Target, the damage-inducible protein DinB from Bacillaceae (possibly a single domain of it): MNLEKTIQHLFAYHVWGTEKMLRHLEDKAEGFYNLEITSVFPSIKAVVDHVLEVDDLWFSRMIGRTAGVILTESPKEAREKFSVLHEEITAYLNSVDPLENITYKTSQGETFQNSVEELITHLVNHGTYHRGNLSAMLRQQGIPGGSTDYIYFLRENSLKSKQ

Starting minibinder: NNDDDEEIAELADLLARGELTPEEVLAILGVNDGDENVSTSQSWKDAEKQKKAVLVLRRAARRSSSPEIARRANEVAEKYIAKAEKLLL

Modelled complex:
């Protein structure tokens, strides 16, 4: 499998995991999204907003636009915003050289350069990391953590292929 | 809870009409320029208030017929956009 197809597949996992987690959150009682939880992040909303902003930041850097400031009122609103953004990223990945270098500055003013492949891999890792935070926070509240491990994505794809 | 969009719209309308200043919006939202060492959870709470203020200020700037109000609102918003970017890294 070539690098382009591998990165598209890895990003498809990120899309799937994000969607599945947010649908899981949509099933929860009103007010749960904003509920204060003793954790690194103060609420489920804070983690979701953070992941959405980081996805938007890196994509904005890849295409030369200014990133937005994002707050969401519900898991449904967040899922809709992720869906729009992830469709844009998917389309971009179909048309870009994954080895193209992106030059960017950190908030401290340092200049770095990374390939599209490296930055997409970062987004996927970052999203997976924070879905771990979400799972732990859910379990603190007595709720199942969600089933978004990569192996489940692979198993679902295998079942679709056998149809 | 589902009232954040309503609060943002109301504060933005008041600011756009000149009935509030950007500083009064910051005060109402509880925005703090805390430079002291705070817990990580408190830093995220402070950032959430700052982001809400940016959304109010940007909306007011887009809706105001006063170039002076729009300019001031955008100037204040830029300060907190830079702070928000630091938290993303």
């Amino acid at each position: 499998m070539n690098l382009e197809k591998t990165i598209q597949h890895l990003f498809a996992y990120h899309v799937w995991g994000t969607e599945k987690m947010l649908r899981h959150l949509e099933d929860k009682a009103e007010g749960f999204y904003n509920l204060e939880i003793t954790s690194v992040f103060p609420s489920i909303k804070a983690v979701v907003d953070h992941v959405l902003e980081v996805d938007d930041l890196w994509f904005s850097r890849m295409i030369g636009r200014t990133a937005g400031v994002i707050l969401t009122e519900s898991p449904k609103e967040a899922r809709e915003k992720f869906s729009v953004l992830h469709e844009e990223i998917t389309a971009y990945l179909n048309s870009v050289d994954p080895l193209e270098n992106i030059t960017y500055k950190t908030s401290q003013g340092e200049t770095f350069q990374n390939s599209v492949e490296e930055l997409i891999t970062h987004l996927v890792n970052h999203g997976t990391y924070h879905r771990g935070n979400l799972s732990a926070m859910l379990r603190q509240q007595g709720i199942p953590g969600g089933s978004t491990d990569y192996i489940y994505f692979l198993r679902e794809n295998s079942l679709k292929s056998k149809q | 809870n589902n009232d954040d969009d309503e609060e943002i719209a109301e504060l933005a309308d008041l600011l756009a009409r000149g009935e509030l200043t950007p500083e009064e919006v910051l005060a109402i939202l509880g925005v703090n320029d805390g430079d002291e060492n705070v817990s990580t959870s408190q830093s995220w709470k402070d950032a959430e208030k700052q982001k809400k203020a940016v959304l109010v200020l940007r909306r007011a700037a887009r809706r105001s017929s006063s170039p002076e109000i729009a300019r001031r609102a955008n100037e204040v918003a830029e300060k907190y956009i830079a702070k928000a970017e630091k938290l993303l890294l």

The site combined a target loop carrying Val40, Phe41 and Pro42, a helical face bearing His50, Glu53, Val54 and Leu57, and another loop with the hydrophobic Val69 and Leu71. The binder met it mainly through helix 3, with Leu88 of its tail resting on the helical face. All structures and outcomes here were computed, not measured.

Trial 1 changed binder asparagine 2 to leucine and tryptophan 44 to histidine. From what the model said, the pair likely diminished binding. Asn2 had only grazed target Glu73, while Trp44 had lain against target Phe41, Pro42 and His50. The variant had no reliable placement. A smaller, more polar ring may have covered that patch poorly, but neither mutation was tested alone.

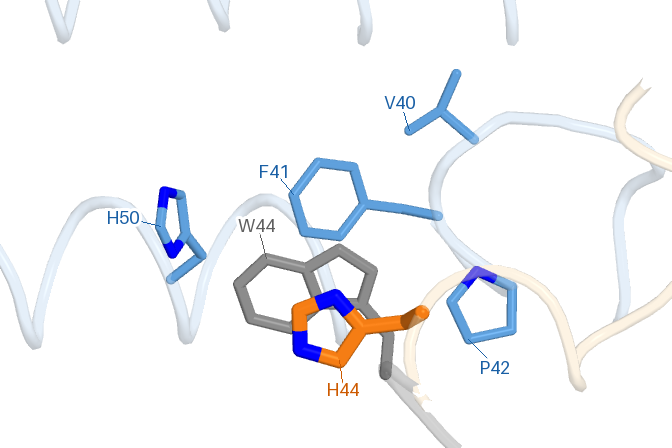
Tryptophan 44 to histidine near target Phe41, Pro42 and His50, with the old side chain gray, the new one orange and target residues blue. These views use one predicted model apiece and draw its polar contacts as dashes; the discussion ignores those that don't recur across predictions.

Trial 2 changed glutamate 48 to histidine. Against the running best, it likely lost on binding. Glu48 had formed a salt bridge with target Lys45, despite lying near the like-charged target Asp49. Mostly neutral histidine could not be expected to replace that bridge, and the model settled on no clear arrangement.

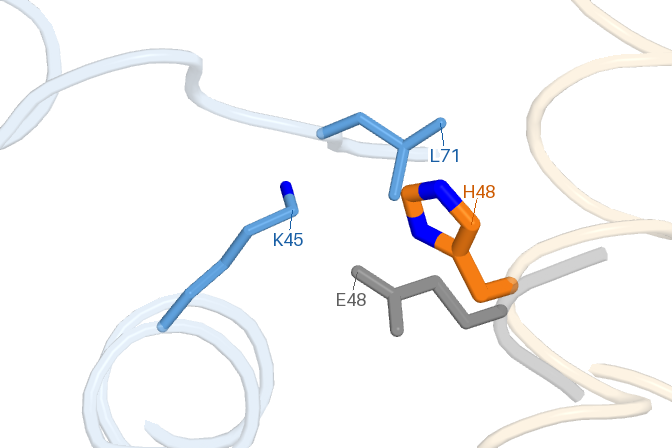
Glutamate 48 to histidine, with target Lys45 and Leu71.

Trial 3 changed serine 41 to alanine and lysine 45 to isoleucine. As far as binding the target went, this was predicted to be detrimental. Ser41 had shared a backbone hydrogen bond with target Val40, and binder Lys45 had paired with target Glu36 while leaning on Pro42. The docking became uncertain. Alanine could in principle keep a backbone bond, whereas isoleucine could form no salt bridge, though their effects were not separated.

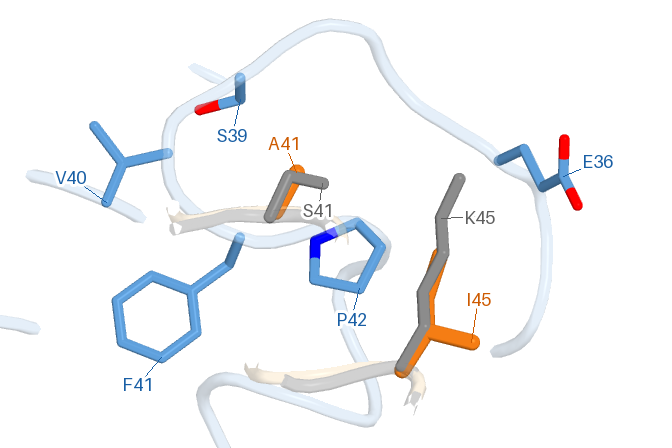
Serine 41 to alanine and lysine 45 to isoleucine, with target Glu36, Val40 and Pro42.

Trial 4 set asparagine 2 to aspartate against the running best: the variant was predicted to bind more weakly. No dependable pose emerged, which the faint original contact with target Glu73 did little to explain.

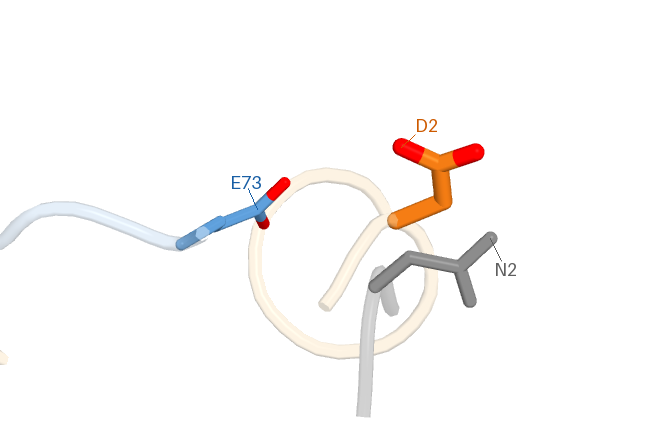
Asparagine 2 to aspartate near target Glu73, with the variant laid onto the earlier design's pose.

Trial 5 changed asparagine 2 to arginine and lysine 51 to tyrosine. By the model's account, these likely diminished binding. Besides Asn2's light touch on target Glu73, the design had held Lys51 against target Val69 and Leu71, salt-bridged to Glu53. The variant's position was unresolved. Tyrosine lacked the charge for that bridge, but Arg2 may also have contributed.

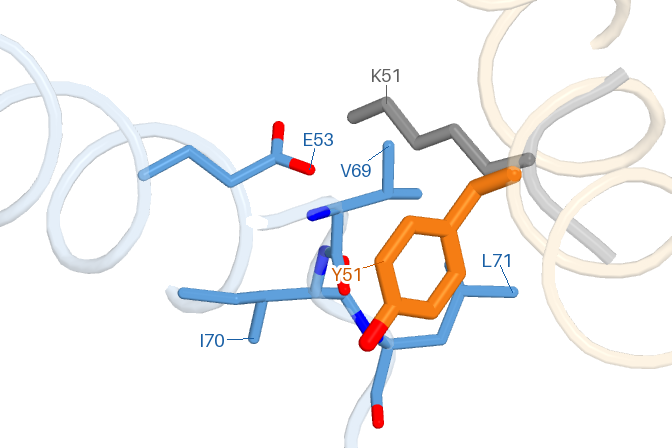
Lysine 51 to tyrosine near target Glu53, Val69 and Leu71, with the variant laid onto the earlier design's pose.

Trial 6 changed alanine 84 to valine. Against the running best, it likely won on binding, and Val84 was carried forward. Neither side chain in this helix 4 position touched the target consistently, so the contacts offered no explanation. Fuller packing within the binder was one possibility.

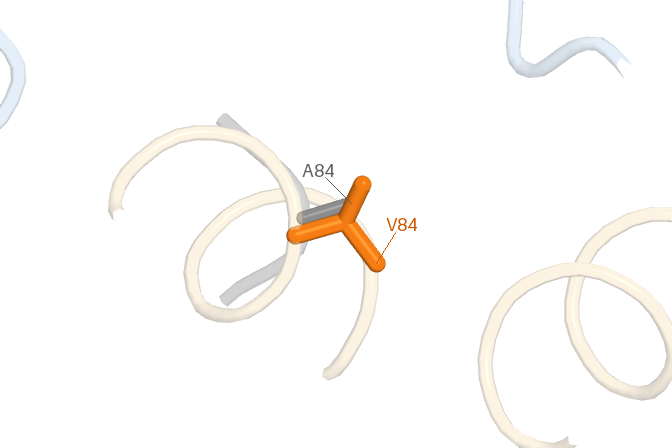
Alanine 84 to valine, with no target residue close enough to draw.

Trial 7 changed serine 41 to isoleucine and tryptophan 44 to phenylalanine. For predicted binding, the combination was detrimental. Ile41 rested against target Ser39 and Pro42 but lacked the backbone hydrogen bond to Val40. Phe44 kept target Phe41 and Pro42 but no longer reached His50. Either loss could have outweighed the added packing.

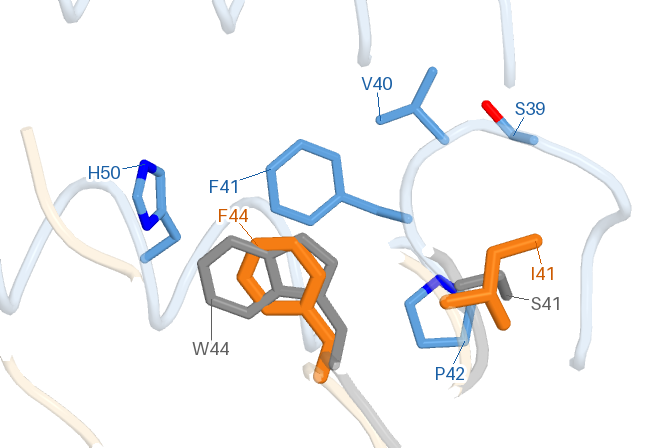
Serine 41 to isoleucine and tryptophan 44 to phenylalanine, with target Ser39, Val40, Phe41, Pro42 and His50.

Trial 8 compared lysine 51 to arginine with the running best: the variant was expected to bind less tightly. Lysine's contacts with target Glu53, Val69 and Leu71 gave way to an uncertain pose. Since arginine kept the positive charge, shape probably mattered too, with lysine's slim chain fitting better than a broad guanidinium group.

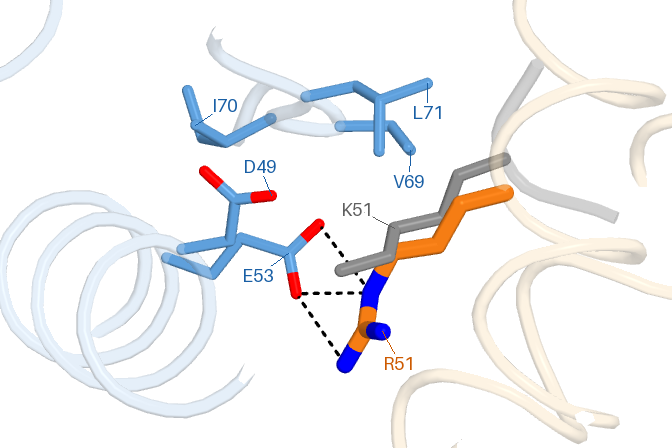
Lysine 51 to arginine, with target Glu53, Val69 and Leu71.

Trial 9 changed lysine 52 to isoleucine and leucine 88 to asparagine. From what the model said, they likely diminished binding greatly. Lys52 had touched target Leu71, and Leu88 had covered target Glu53, Val54 and Leu57. The variant could not be placed reliably. A polar amide seemed a poor match for that largely hydrophobic patch, although Ile52 may have shared the blame.

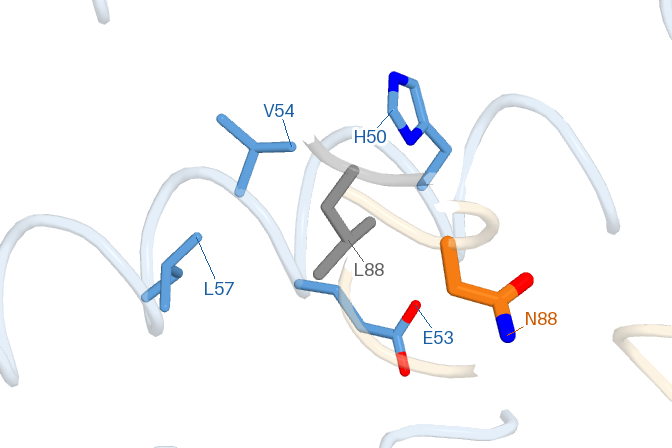
Leucine 88 to asparagine near target Glu53, Val54 and Leu57, with the variant laid onto the earlier design's pose.

Trial 10 changed isoleucine 81 to tyrosine. Against the running best, it likely won on binding, and Tyr81 joined Val84. Isoleucine had scarcely reached target Val69, whereas tyrosine packed against it. Binder Glu85 also gained a salt bridge with target Arg61, contact with Thr106 and a hydrogen bond to the Ser107 backbone. The larger ring may have seated helix 4 better on the target.

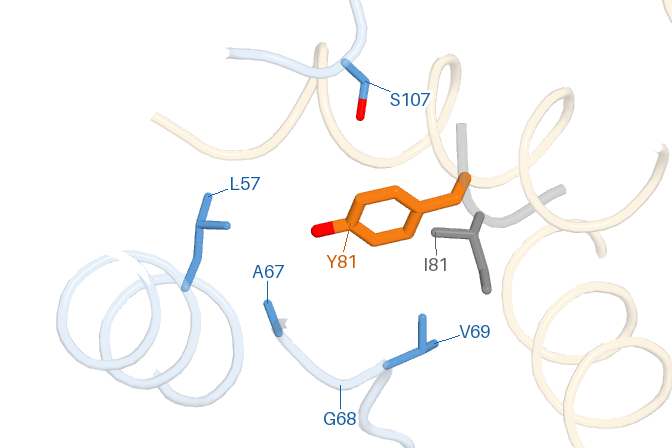
Isoleucine 81 to tyrosine, with target Val69 and Ser107.

Trial 11 changed lysine 51 to isoleucine and tyrosine 81 to aspartate. As far as binding went, this was predicted to be highly detrimental. Both original residues had lain against target Val69, with Lys51 also engaging Glu53 and Leu71, and no trustworthy pose remained. Removing a salt bridge and putting a short acid beside a hydrophobic residue were both plausible causes.

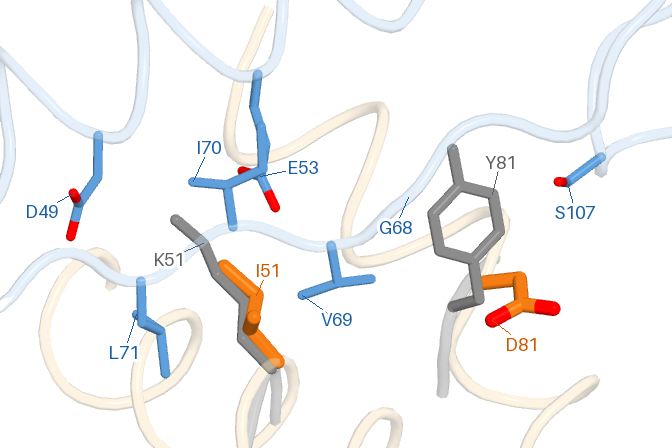
Lysine 51 to isoleucine and tyrosine 81 to aspartate near target Glu53, Val69 and Leu71, with the variant laid onto the earlier design's pose.

Trial 12 set aspartate 3 to serine and threonine 40 to proline against the running best: the variant was predicted to bind tighter, and both mutations were kept. Asp3 had made no lasting contact, while Ser3 brushed target Glu73. Pro40 sat against target Val40, as threonine had. Less negative charge near Glu73 or a stiffer backbone at helix 3 might have helped, but neither mutation could be credited alone.

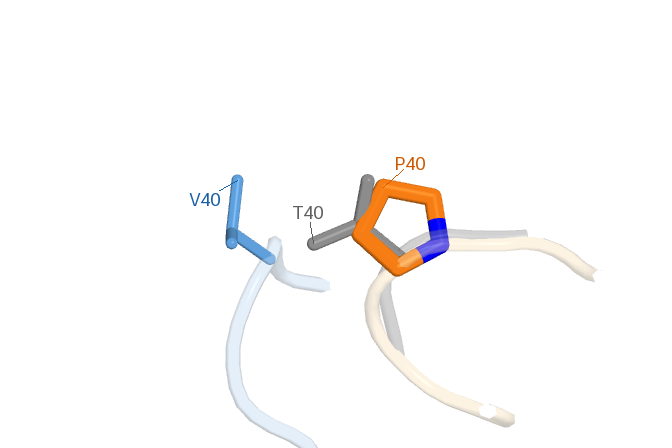
Threonine 40 to proline, with target Val40.

Trial 13 changed glutamate 48 to histidine and leucine 89 to glutamine. According to the model, they likely had no effect on binding and were not kept. His48 traded the salt bridge with target Lys45 for packing on Leu71. Position 89 kept its backbone hydrogen bond to target His122 but lost the one to Trp58, and binder Leu88 left target Leu57. Unlike in trial 2, histidine was tolerated, so its cost seemed to depend on the surrounding design.

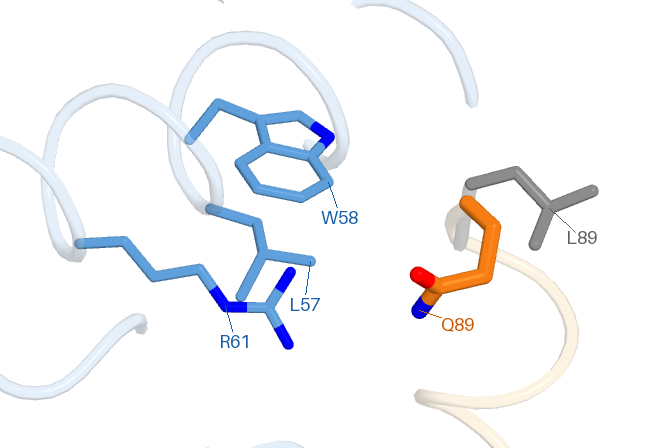
Leucine 89 to glutamine, with target Leu57, Trp58 and Arg61.

Trial 14 changed leucine 89 to glutamine alone. Against the running best, it likely tied on binding, and leucine stayed. The backbone bonds to target Trp58 and His122 gave way to contact with Thr106, which binder Glu85 stopped touching. This terminal position apparently had more than one comparable resting place.

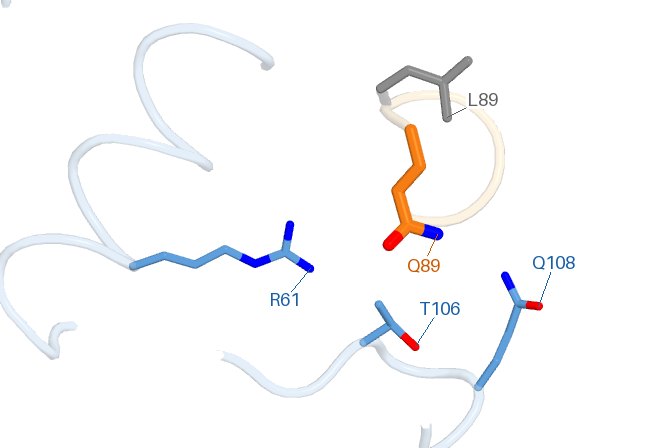
Leucine 89 to glutamine, with target Arg61, Thr106 and Gln108.

Trial 15 changed arginine 71 to alanine. As far as predicted binding went, it was neutral and was not adopted. Neither residue at this helix 4 position had steady contact with the target, consistent with the tie.

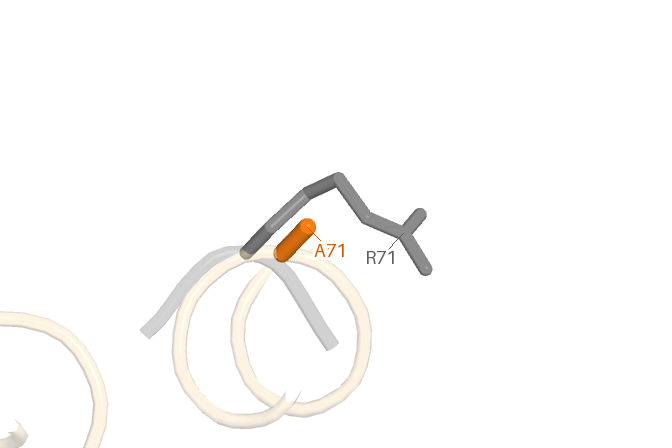
Arginine 71 to alanine, with no target residue close enough to draw.

Trial 16 compared serine 41 to glutamate plus lysine 45 to leucine with the running best: the variant was predicted to bind far more weakly. Both new residues touched target Pro42, but the backbone bond to Val40 and the salt bridge to Glu36 disappeared, and binder Lys52 left target Leu71. Glu41 also sat near target Glu36, so together the mutations probably turned attraction into repulsion.

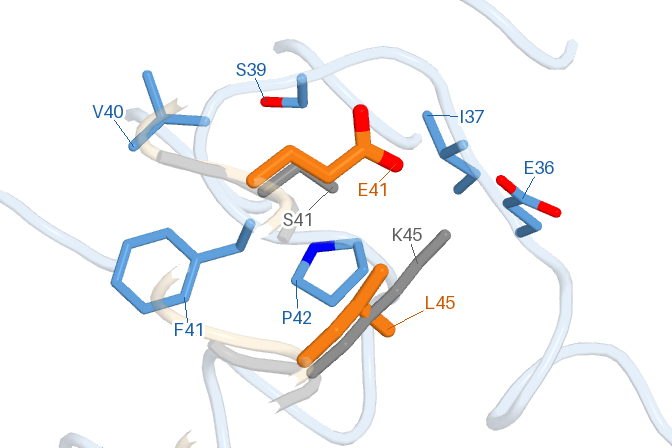
Serine 41 to glutamate and lysine 45 to leucine, with target Glu36, Val40 and Pro42.

The overall best came from trial 12 and carried Ser3, Pro40, Tyr81 and Val84. It was predicted to bind far better than the start, with a confidently modelled interface.

Final sequence: NNSDDEEIAELADLLARGELTPEEVLAILGVNDGDENVSPSQSWKDAEKQKKAVLVLRRAARRSSSPEIARRANEVAEKYYAKVEKLLL

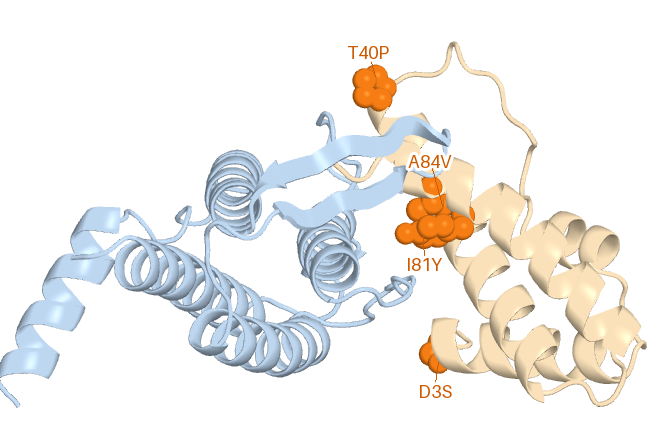
The whole final complex, with the target pale blue, the binder pale orange and side chains that differ from the start as orange spheres.

The predictions favored a helix 3 that matched both hydrophobic patches and the charges around them. Binder Ser41 bonded to the backbone of target Val40, the large ring of Trp44 spanned target Phe41, Pro42 and His50, and binder Lys45 paired with target Glu36, although these positions were only tested in pairs. Binder position 51 favored lysine, even over arginine, between target Glu53, Val69 and Leu71. Binder Glu48 paired with target Lys45 but appeared replaceable in the later design.

Farther along the binder, the predictions favored tyrosine at 81 against target Val69, valine at 84, the acidic Glu85 facing target Arg61, and the hydrophobic Leu88 on target Val54 and Leu57. Binder positions 71 and 89 tolerated the substitutions tried. The predictions disfavored designs that added acid near target Glu36 or Glu73, shrank the ring at binder position 44, replaced the lysine at 45 or 51, or put short polar side chains at 81 or 88.